Reading a nanobody interface, one side chain at a time

The starting design is a 117-residue nanobody that sits against helices and a C-terminal strand of its target, a putative bacterial pterin-4-alpha-carbinolamine dehydratase.

Target: MSKLSERMSKPQPAGTPPLAQAKIDEYLKQVPGWEHRDGAIRKTYSFKNYYETVAFVNMVAWIAHREDHHPEMLMGYNKCQVAWNTHSVGGISMNDFICAAKIESLCLI

Starting design: EVQLVESGGGLVQPGRSLTLSCAASGSIFSDYIDGWYRQAPGKQRELVAAIFPNLKMAADSVKGRFTISRDNAKNSIYLQMNSLRPEDTALYYCARVLVADPNKEYWGQGTQVTVSS

Predicted structure:
């Protein structure tokens, strides 16, 4: 089974149900630090200043554009919460985990 | 119009180093995210490293070995690749996206890096 970060997001066919909770719990093990809360999978990233936080937001936006799947982001002075869900399924889809994994595959250098 | 031209690829032995260069022409930088992607045969193109403006990120698989940089005066983006491994074998692409308009995304033609004995 390929790593989630190596997969591509795909449009969900009409009527596709959201992932069952057992599947969500299974996939959460593959994205350390992400949690399922308030209808989305979420993680908060921390940075040394506002400048770095804005730069991270833009890098996530590039990933989202290429995956054609977009998160909600709440940024503050030195933190950014990234939240993924999938409106078309009414919950969490595989695409949410693929996108979370792509962010997790990157680290500051 | 922005054009990107990669260079510096080649055949190298494991453990050696290469520097990839990407010459950007046309427009002035400023609001671009610059990145290096790679694609091995039969695999999806993956982001290797990105820089914007001074924040640098790299894939976990290359952390500590690869470093992205850019020289705004020369309008050039670089990827320093150290301690090369056979799994780093791929076609490497320079890419650039305008923050204000992601439809302004530009790609080079790629430069091949082959790591083998």
């Amino acid at each position: 089974m390929s790593k989630l970060s190596e997969r591509m997001s795909k449009p969900q066919p009409a009527g596709t149900p959201p992932l069952a909770q057992a599947k969500i719990d299974e996939y959460l093990k593959q994205v350390p630090g992400w949690e399922h809360r308030d209808g989305a999978i979420r993680k908060t990233y921390s940075f040394k200043n506002y400048y770095e936080t804005v730069a991270f937001v833009n890098m996530v936006a590039w990933i989202a554009h290429r995956e054609d799947h977009h998160p909600e982001m709440l940024m503050g002075y030195n933190k950014c919460q990234v939240a993924w869900n999938t409106h078309s399924v009414g919950g969490i889809s595989m695409n949410d985990f693929i996108c979370a994994a792509k962010i997790e595959s990157l680290c500051l250098i | 119009e922005v054009q990107l031209v990669e260079s510096g690829g080649g055949l190298v032995q494991p453990g050696r180093s290469l520097t990839l260069s990407c010459a950007a022409s046309g427009s002035i930088f400023s609001d671009y995210i610059d990145g290096w992607y790679r694609q091995a045969p039969g695999k999806q193109r993956e982001l290797v490293a990105a820089i914007f403006p001074n924040l640098k990120m790299a894939a976990d698989s290359v952390k500590g070995r690869f470093t992205i940089s850019r020289d705004n005066a020369k309008n050039s983006i670089y990827l320093q690749m150290n301690s090369l491994r056979p799994e780093d074998t791929a076609l490497y692409y320079c890419a650039r996206v305008l923050v204000a308009d992601p439809n302004k995304e530009y790609w080079g033609q790629g430069t091949q890096v082959t790591v083998s004995s």

Numbering runs sequentially along each chain, not by an antibody scheme. The binder's CDR2 loop lies over target F56 and M59 and forms backbone hydrogen bonds with the target's tail. Its CDR1 and CDR3 loops, with nearby framework residues, gather around target N58, W62, H65 and R66. All structures and binding changes here are computed predictions, untested by measurement.

1. Is predicted binding lower or higher after V99T, in the binder's CDR3? Prediction: lower. Valine rests against target N58, and threonine trades one of its methyl groups for a hydroxyl. This design cannot be placed reliably on the target, so contacts offer no explanation. We keep the starting design.

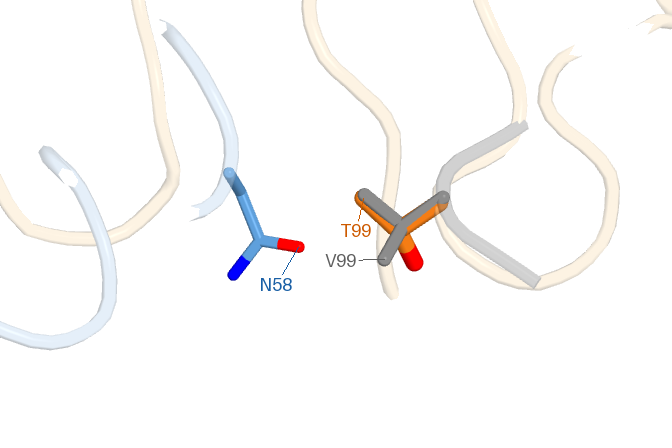
V99T beside target N58, overlaid on the earlier pose, with the old side chain gray, the new one orange and the target blue. Here and below, any dashes link polar atoms that lie close in one sampled model; the description keeps to bonds found in a majority of the models.

2. Should we expect I33W, in CDR1, to leave binding intact or change it? Prediction: change it, for the worse. Isoleucine fits against target N58 and W62, whereas tryptophan yields no dependable pose. Its double ring may be too bulky for that space. Isoleucine stays.

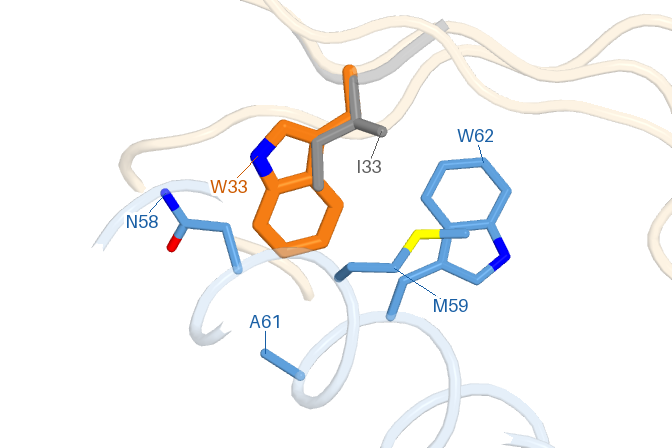
I33W with target N58, M59, A61 and W62.

3. Suppose we introduce P102L in CDR3. Is binding predicted to drop? Prediction: no, it rises. Leucine keeps proline's packing and backbone hydrogen bond with target H65 and also reaches target A61, so added nonpolar contact is a plausible reason. Elsewhere, binder I33 gains target M59, while binder E105 loses its hydrogen bond to target W62. This becomes the best design so far.

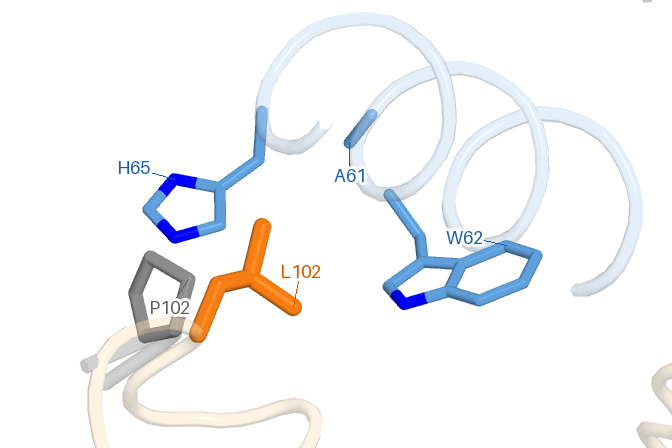
P102L with target A61, W62 and H65.

4. What happens to modelled binding with F52N, in CDR2? Prediction: it likely goes up. Phenylalanine leans on target A55 and N58. Asparagine lies against target A55 and M59 and hydrogen-bonds to the backbone of that alanine, while binder N54 gains contact with target Y51. The small amide may suit this spot because it makes a bond the ring cannot. We carry F52N forward with P102L.

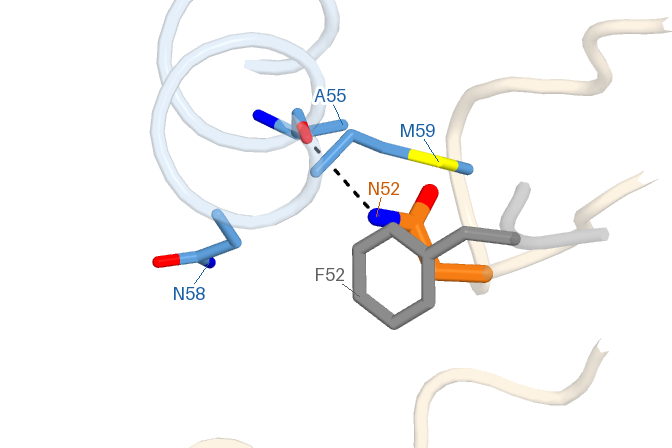
F52N with target A55, N58 and M59.

5. Does E105L, in CDR3, make predicted binding lower or higher? Prediction: much lower. In the best design so far, glutamate again hydrogen-bonds to target W62 and forms a salt bridge with target R66. Leucine can do neither and only grazes them, which probably explains the loss. Binder A95 also parts from target W62. We keep glutamate.

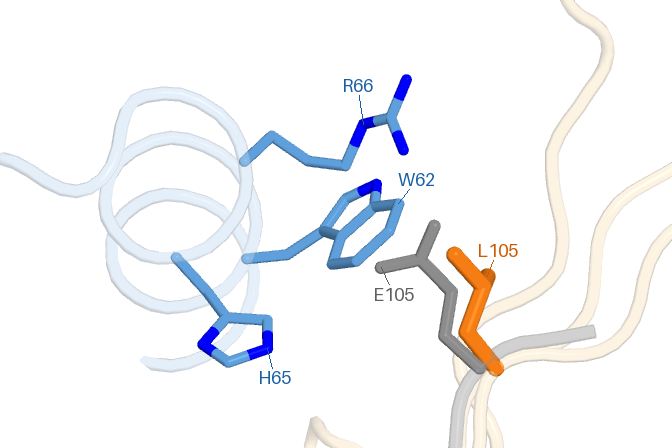
E105L with target W62, H65 and R66.

6. Should we expect V99T, now alongside P102L and F52N, to alter binding? Prediction: yes, for the better. Here valine hardly reaches target N58, while threonine settles against it. The replacement that hurts the starting design helps this one, perhaps because the other changes adjust how CDR3 meets that polar residue. V99T joins the best design so far.

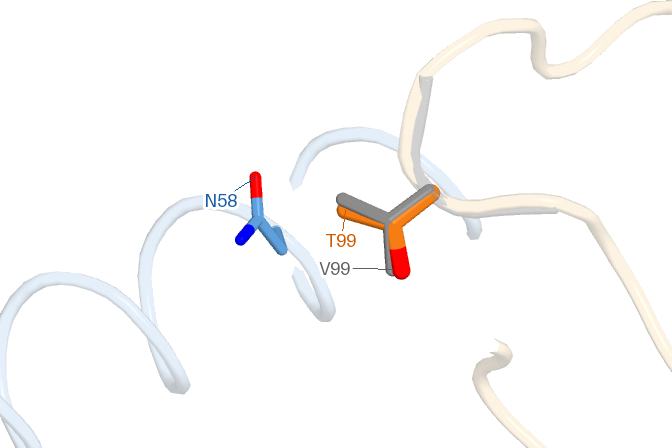
V99T beside target N58.

7. Assume M57F is made in CDR2. Is binding predicted to fall? Prediction: yes, steeply. Methionine nestles among target F56, M59, L106, C107 and L108. With phenylalanine the binder shifts, and the ring meets target S105 instead. Binder L47 and A50 move onto target W62 as binder Y37 leaves it. The rigid ring apparently cannot fit where a flexible chain does, and methionine stays.

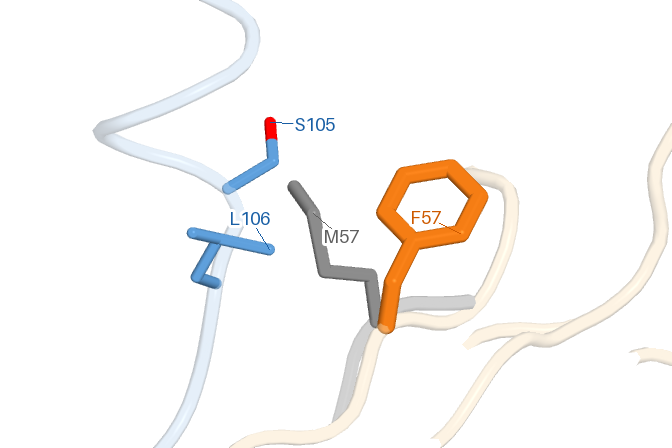
M57F with target S105 and L106, the old binder overlaid on the new pose.

8. What becomes of computed binding in the M57D design? Prediction: it likely goes far down. No trustworthy pose emerges, so we can reason only from methionine's surroundings. Aspartate is shorter and charged, and burying it among the target's hydrophobic side chains would probably be costly. We set it aside.

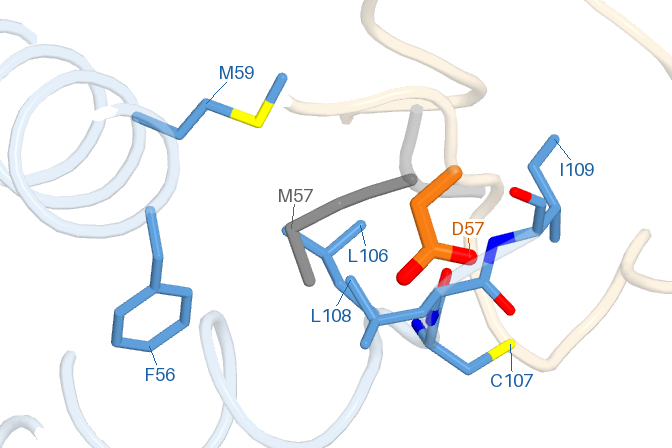
M57D overlaid on the earlier pose, with target F56, M59 and L106 through I109.

9. Is predicted binding weaker or stronger after L55N, in CDR2? Prediction: much weaker. Leucine touches target E52, A55, F56, M59 and L108, bridging helix and strand. Asparagine is similar in size but polar, and it leaves the binder's placement uncertain. The likely cost is lost hydrophobic packing, and leucine remains.

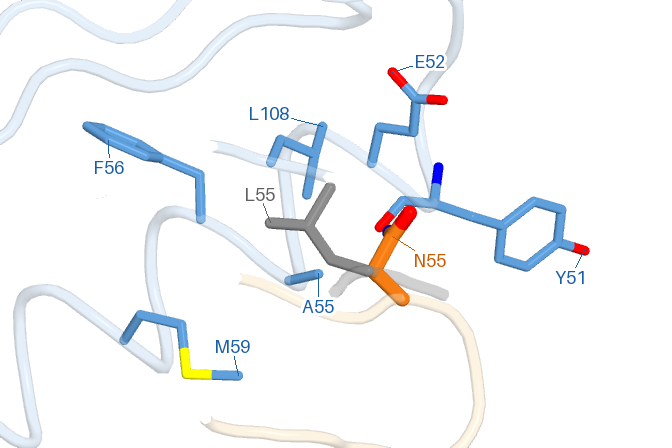
L55N with target Y51, E52, A55, F56, M59 and L108.

10. Would we expect binding to hold or change with V97I, in CDR3? Prediction: change, and greatly for the worse. Isoleucine keeps valine's contact with target W62 and adds target H65. The contacts do not explain so large a loss, though the extra carbon could crowd the site. We retain valine.

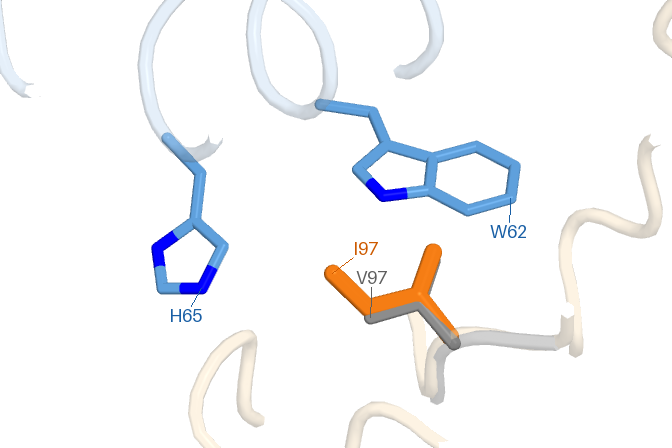
V97I with target W62 and H65.

11. If we make L55V in CDR2, is binding predicted to drop? Prediction: yes, sharply. Valine still meets target E52 and A55 but falls short of target F56, M59 and L108. Read beside L55N, this suggests that the position needs reach as well as hydrophobic character. Leucine stays.

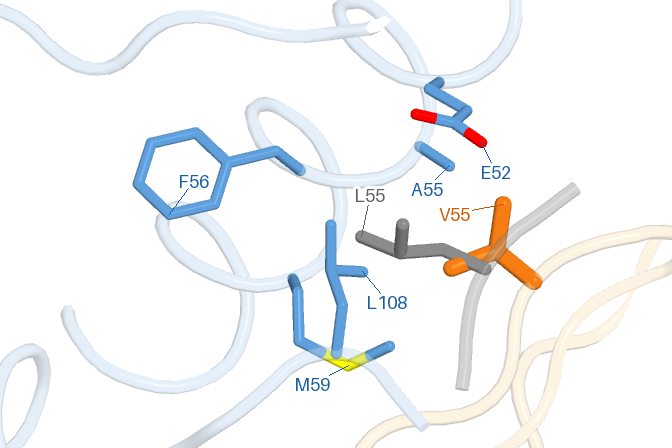
L55V with target E52, A55, F56, M59 and L108.

12. What does I51M, in CDR2, do to modelled binding? Prediction: it likely stays put. Either side chain only brushes target M59, so little seems to depend on it. Binder D60 loses its packing against target S105 without evident cost. The best design so far is unchanged.

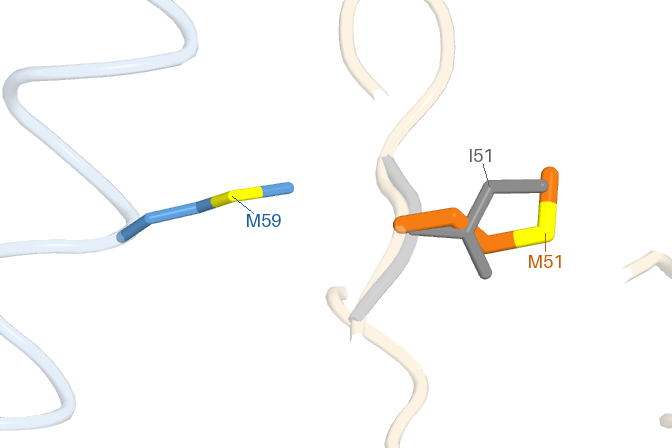
I51M beside target M59.

13. Is computed binding lower or higher with L102N, in CDR3? Prediction: far lower. Leucine lies against target A61 and H65, with a backbone hydrogen bond to the latter. Asparagine holds no lasting contact, and binder I33 and A50 lose contacts too, although binder M57 gains target W62. A nonpolar side chain may help seat this loop, so we keep leucine.

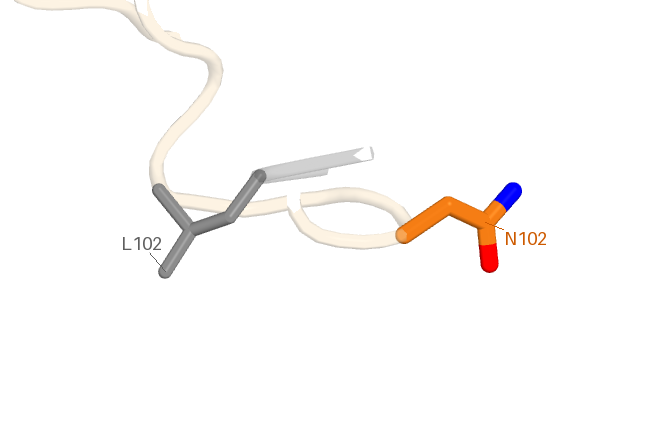
L102N with the old binder overlaid on the new pose and no target residue near enough to draw.

14. Should we expect E105M, in CDR3, to preserve binding or change it? Prediction: change it, much for the worse. Methionine packs against target W62 and R66 but gives up the hydrogen bond and salt bridge. A new hydrogen bond from binder N103 to target H65 does not appear to compensate. As with E105L, glutamate's polar bonds seem to be what counts, and it stays.

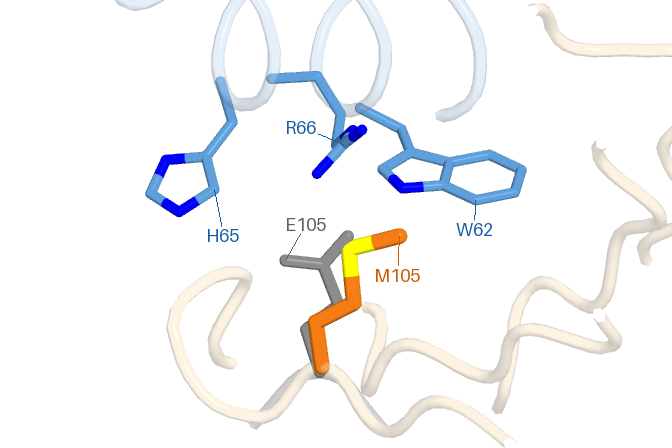
E105M with target W62, H65 and R66.

15. Imagine N103T in CDR3. Is binding predicted to decline? Prediction: no, it stays about level. Asparagine and threonine both merely skim target H65, which fits a position at the edge of the interface. The replacement is not carried forward.

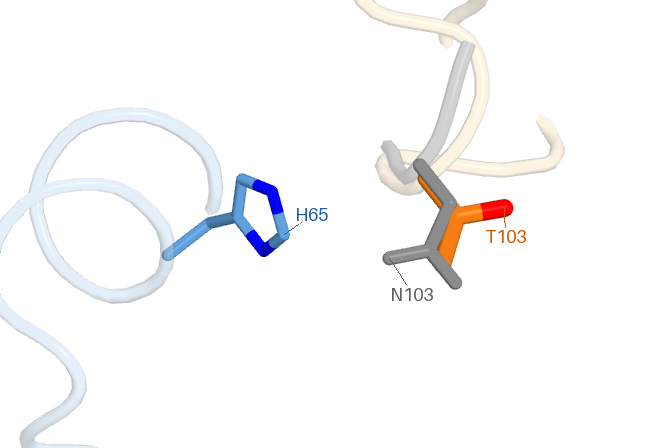
N103T beside target H65.

16. What happens to predicted binding with N54D, in CDR2? Prediction: it likely goes down. Both side chains rest on target Y51, so the contacts alone give no reason. Aspartate does bring a negative charge near target E52, and repulsion is one possibility. We keep asparagine.

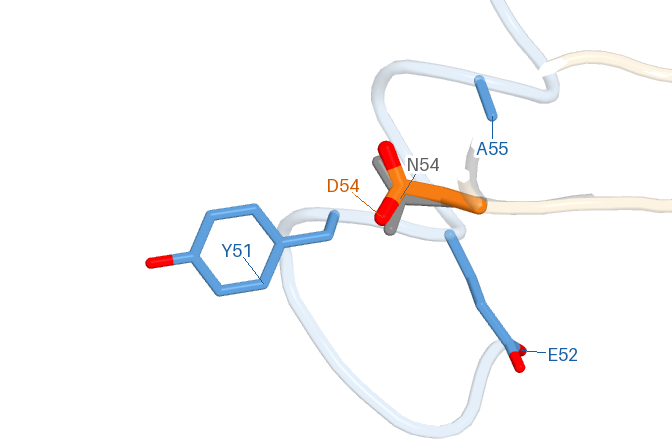
N54D with target Y51, E52 and A55.

17. Does M57Y, in CDR2, lower or raise modelled binding? Prediction: it lowers it greatly. Like phenylalanine, tyrosine misses methionine's hydrophobic patch and lands on target S105. The binder again shifts, bringing its L47 and A50 onto target W62 and taking its Y37 away. This strengthens the inference that an aromatic ring fits poorly here. Methionine remains.

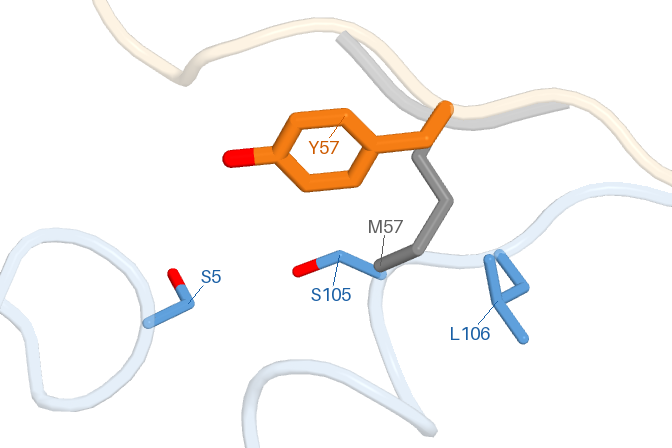
M57Y with target S5, S105 and L106, the old binder overlaid on the new pose.

18. Should we expect A95L, at the base of CDR3, to leave binding intact? Prediction: no, it worsens. Both residues touch target W62, but with leucine the surroundings rearrange. Binder Y37 gains a hydrogen bond to target R66, among other new contacts, while binder I33 loses target N58 and M59. The larger side chain may nudge the binder out of its better fit. Alanine stays.

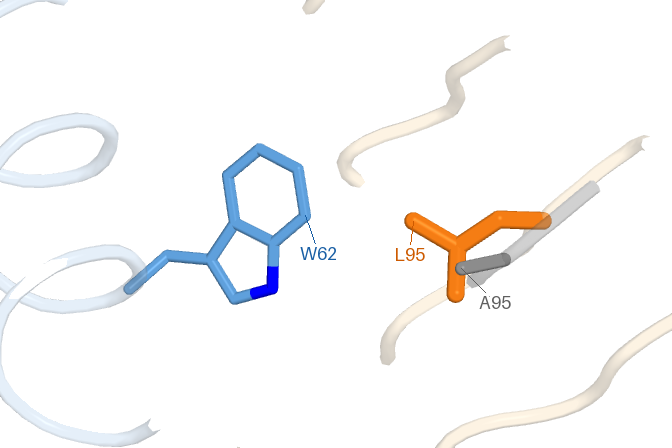
A95L beside target W62.

The best design overall is design 6, which combines F52N, V99T and P102L and is predicted to bind far better than the start, with a confidently modelled interface.

Final design: EVQLVESGGGLVQPGRSLTLSCAASGSIFSDYIDGWYRQAPGKQRELVAAINPNLKMAADSVKGRFTISRDNAKNSIYLQMNSLRPEDTALYYCARVLTADLNKEYWGQGTQVTVSS

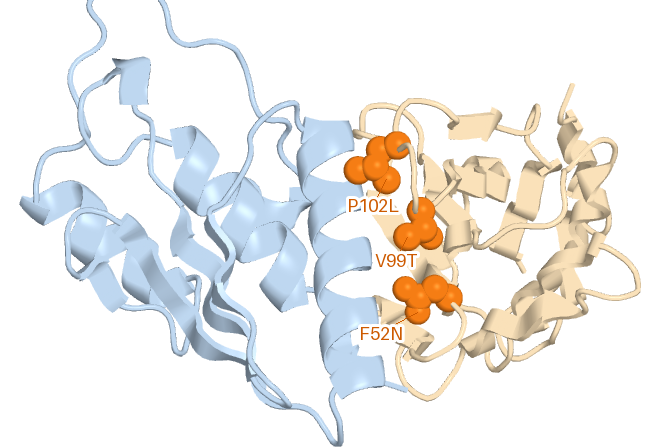
The final complex, with the target pale blue, the binder pale orange and the side chains from F52N, V99T and P102L as orange spheres.

So what does this target want from a binder? At the hydrophobic patch around target F56, M59 and L108, the predictions favor binder L55 and M57, nonpolar chains with enough reach and flexibility to fit. Beside them, binder K56, A58 and D60 pair backbone to backbone with the target's tail, and a small amide at binder position 52 bonds to the helix backbone.

Around target W62, the predictions favor keeping binder I33, A95 and V97 at their present size, with binder E105 supplying a hydrogen bond to that tryptophan and a salt bridge to target R66. They prefer leucine at binder position 102, against target A61 and H65. Threonine at binder position 99 is favored with N52 and L102 in place, but not in the starting design.

On the binder, the predictions argue against aromatic rings or aspartate at 57, shorter or polar side chains at 55, added bulk at 33, 95 and 97, a negative charge at 54, asparagine at 102, and nonpolar substitutes for glutamate at 105.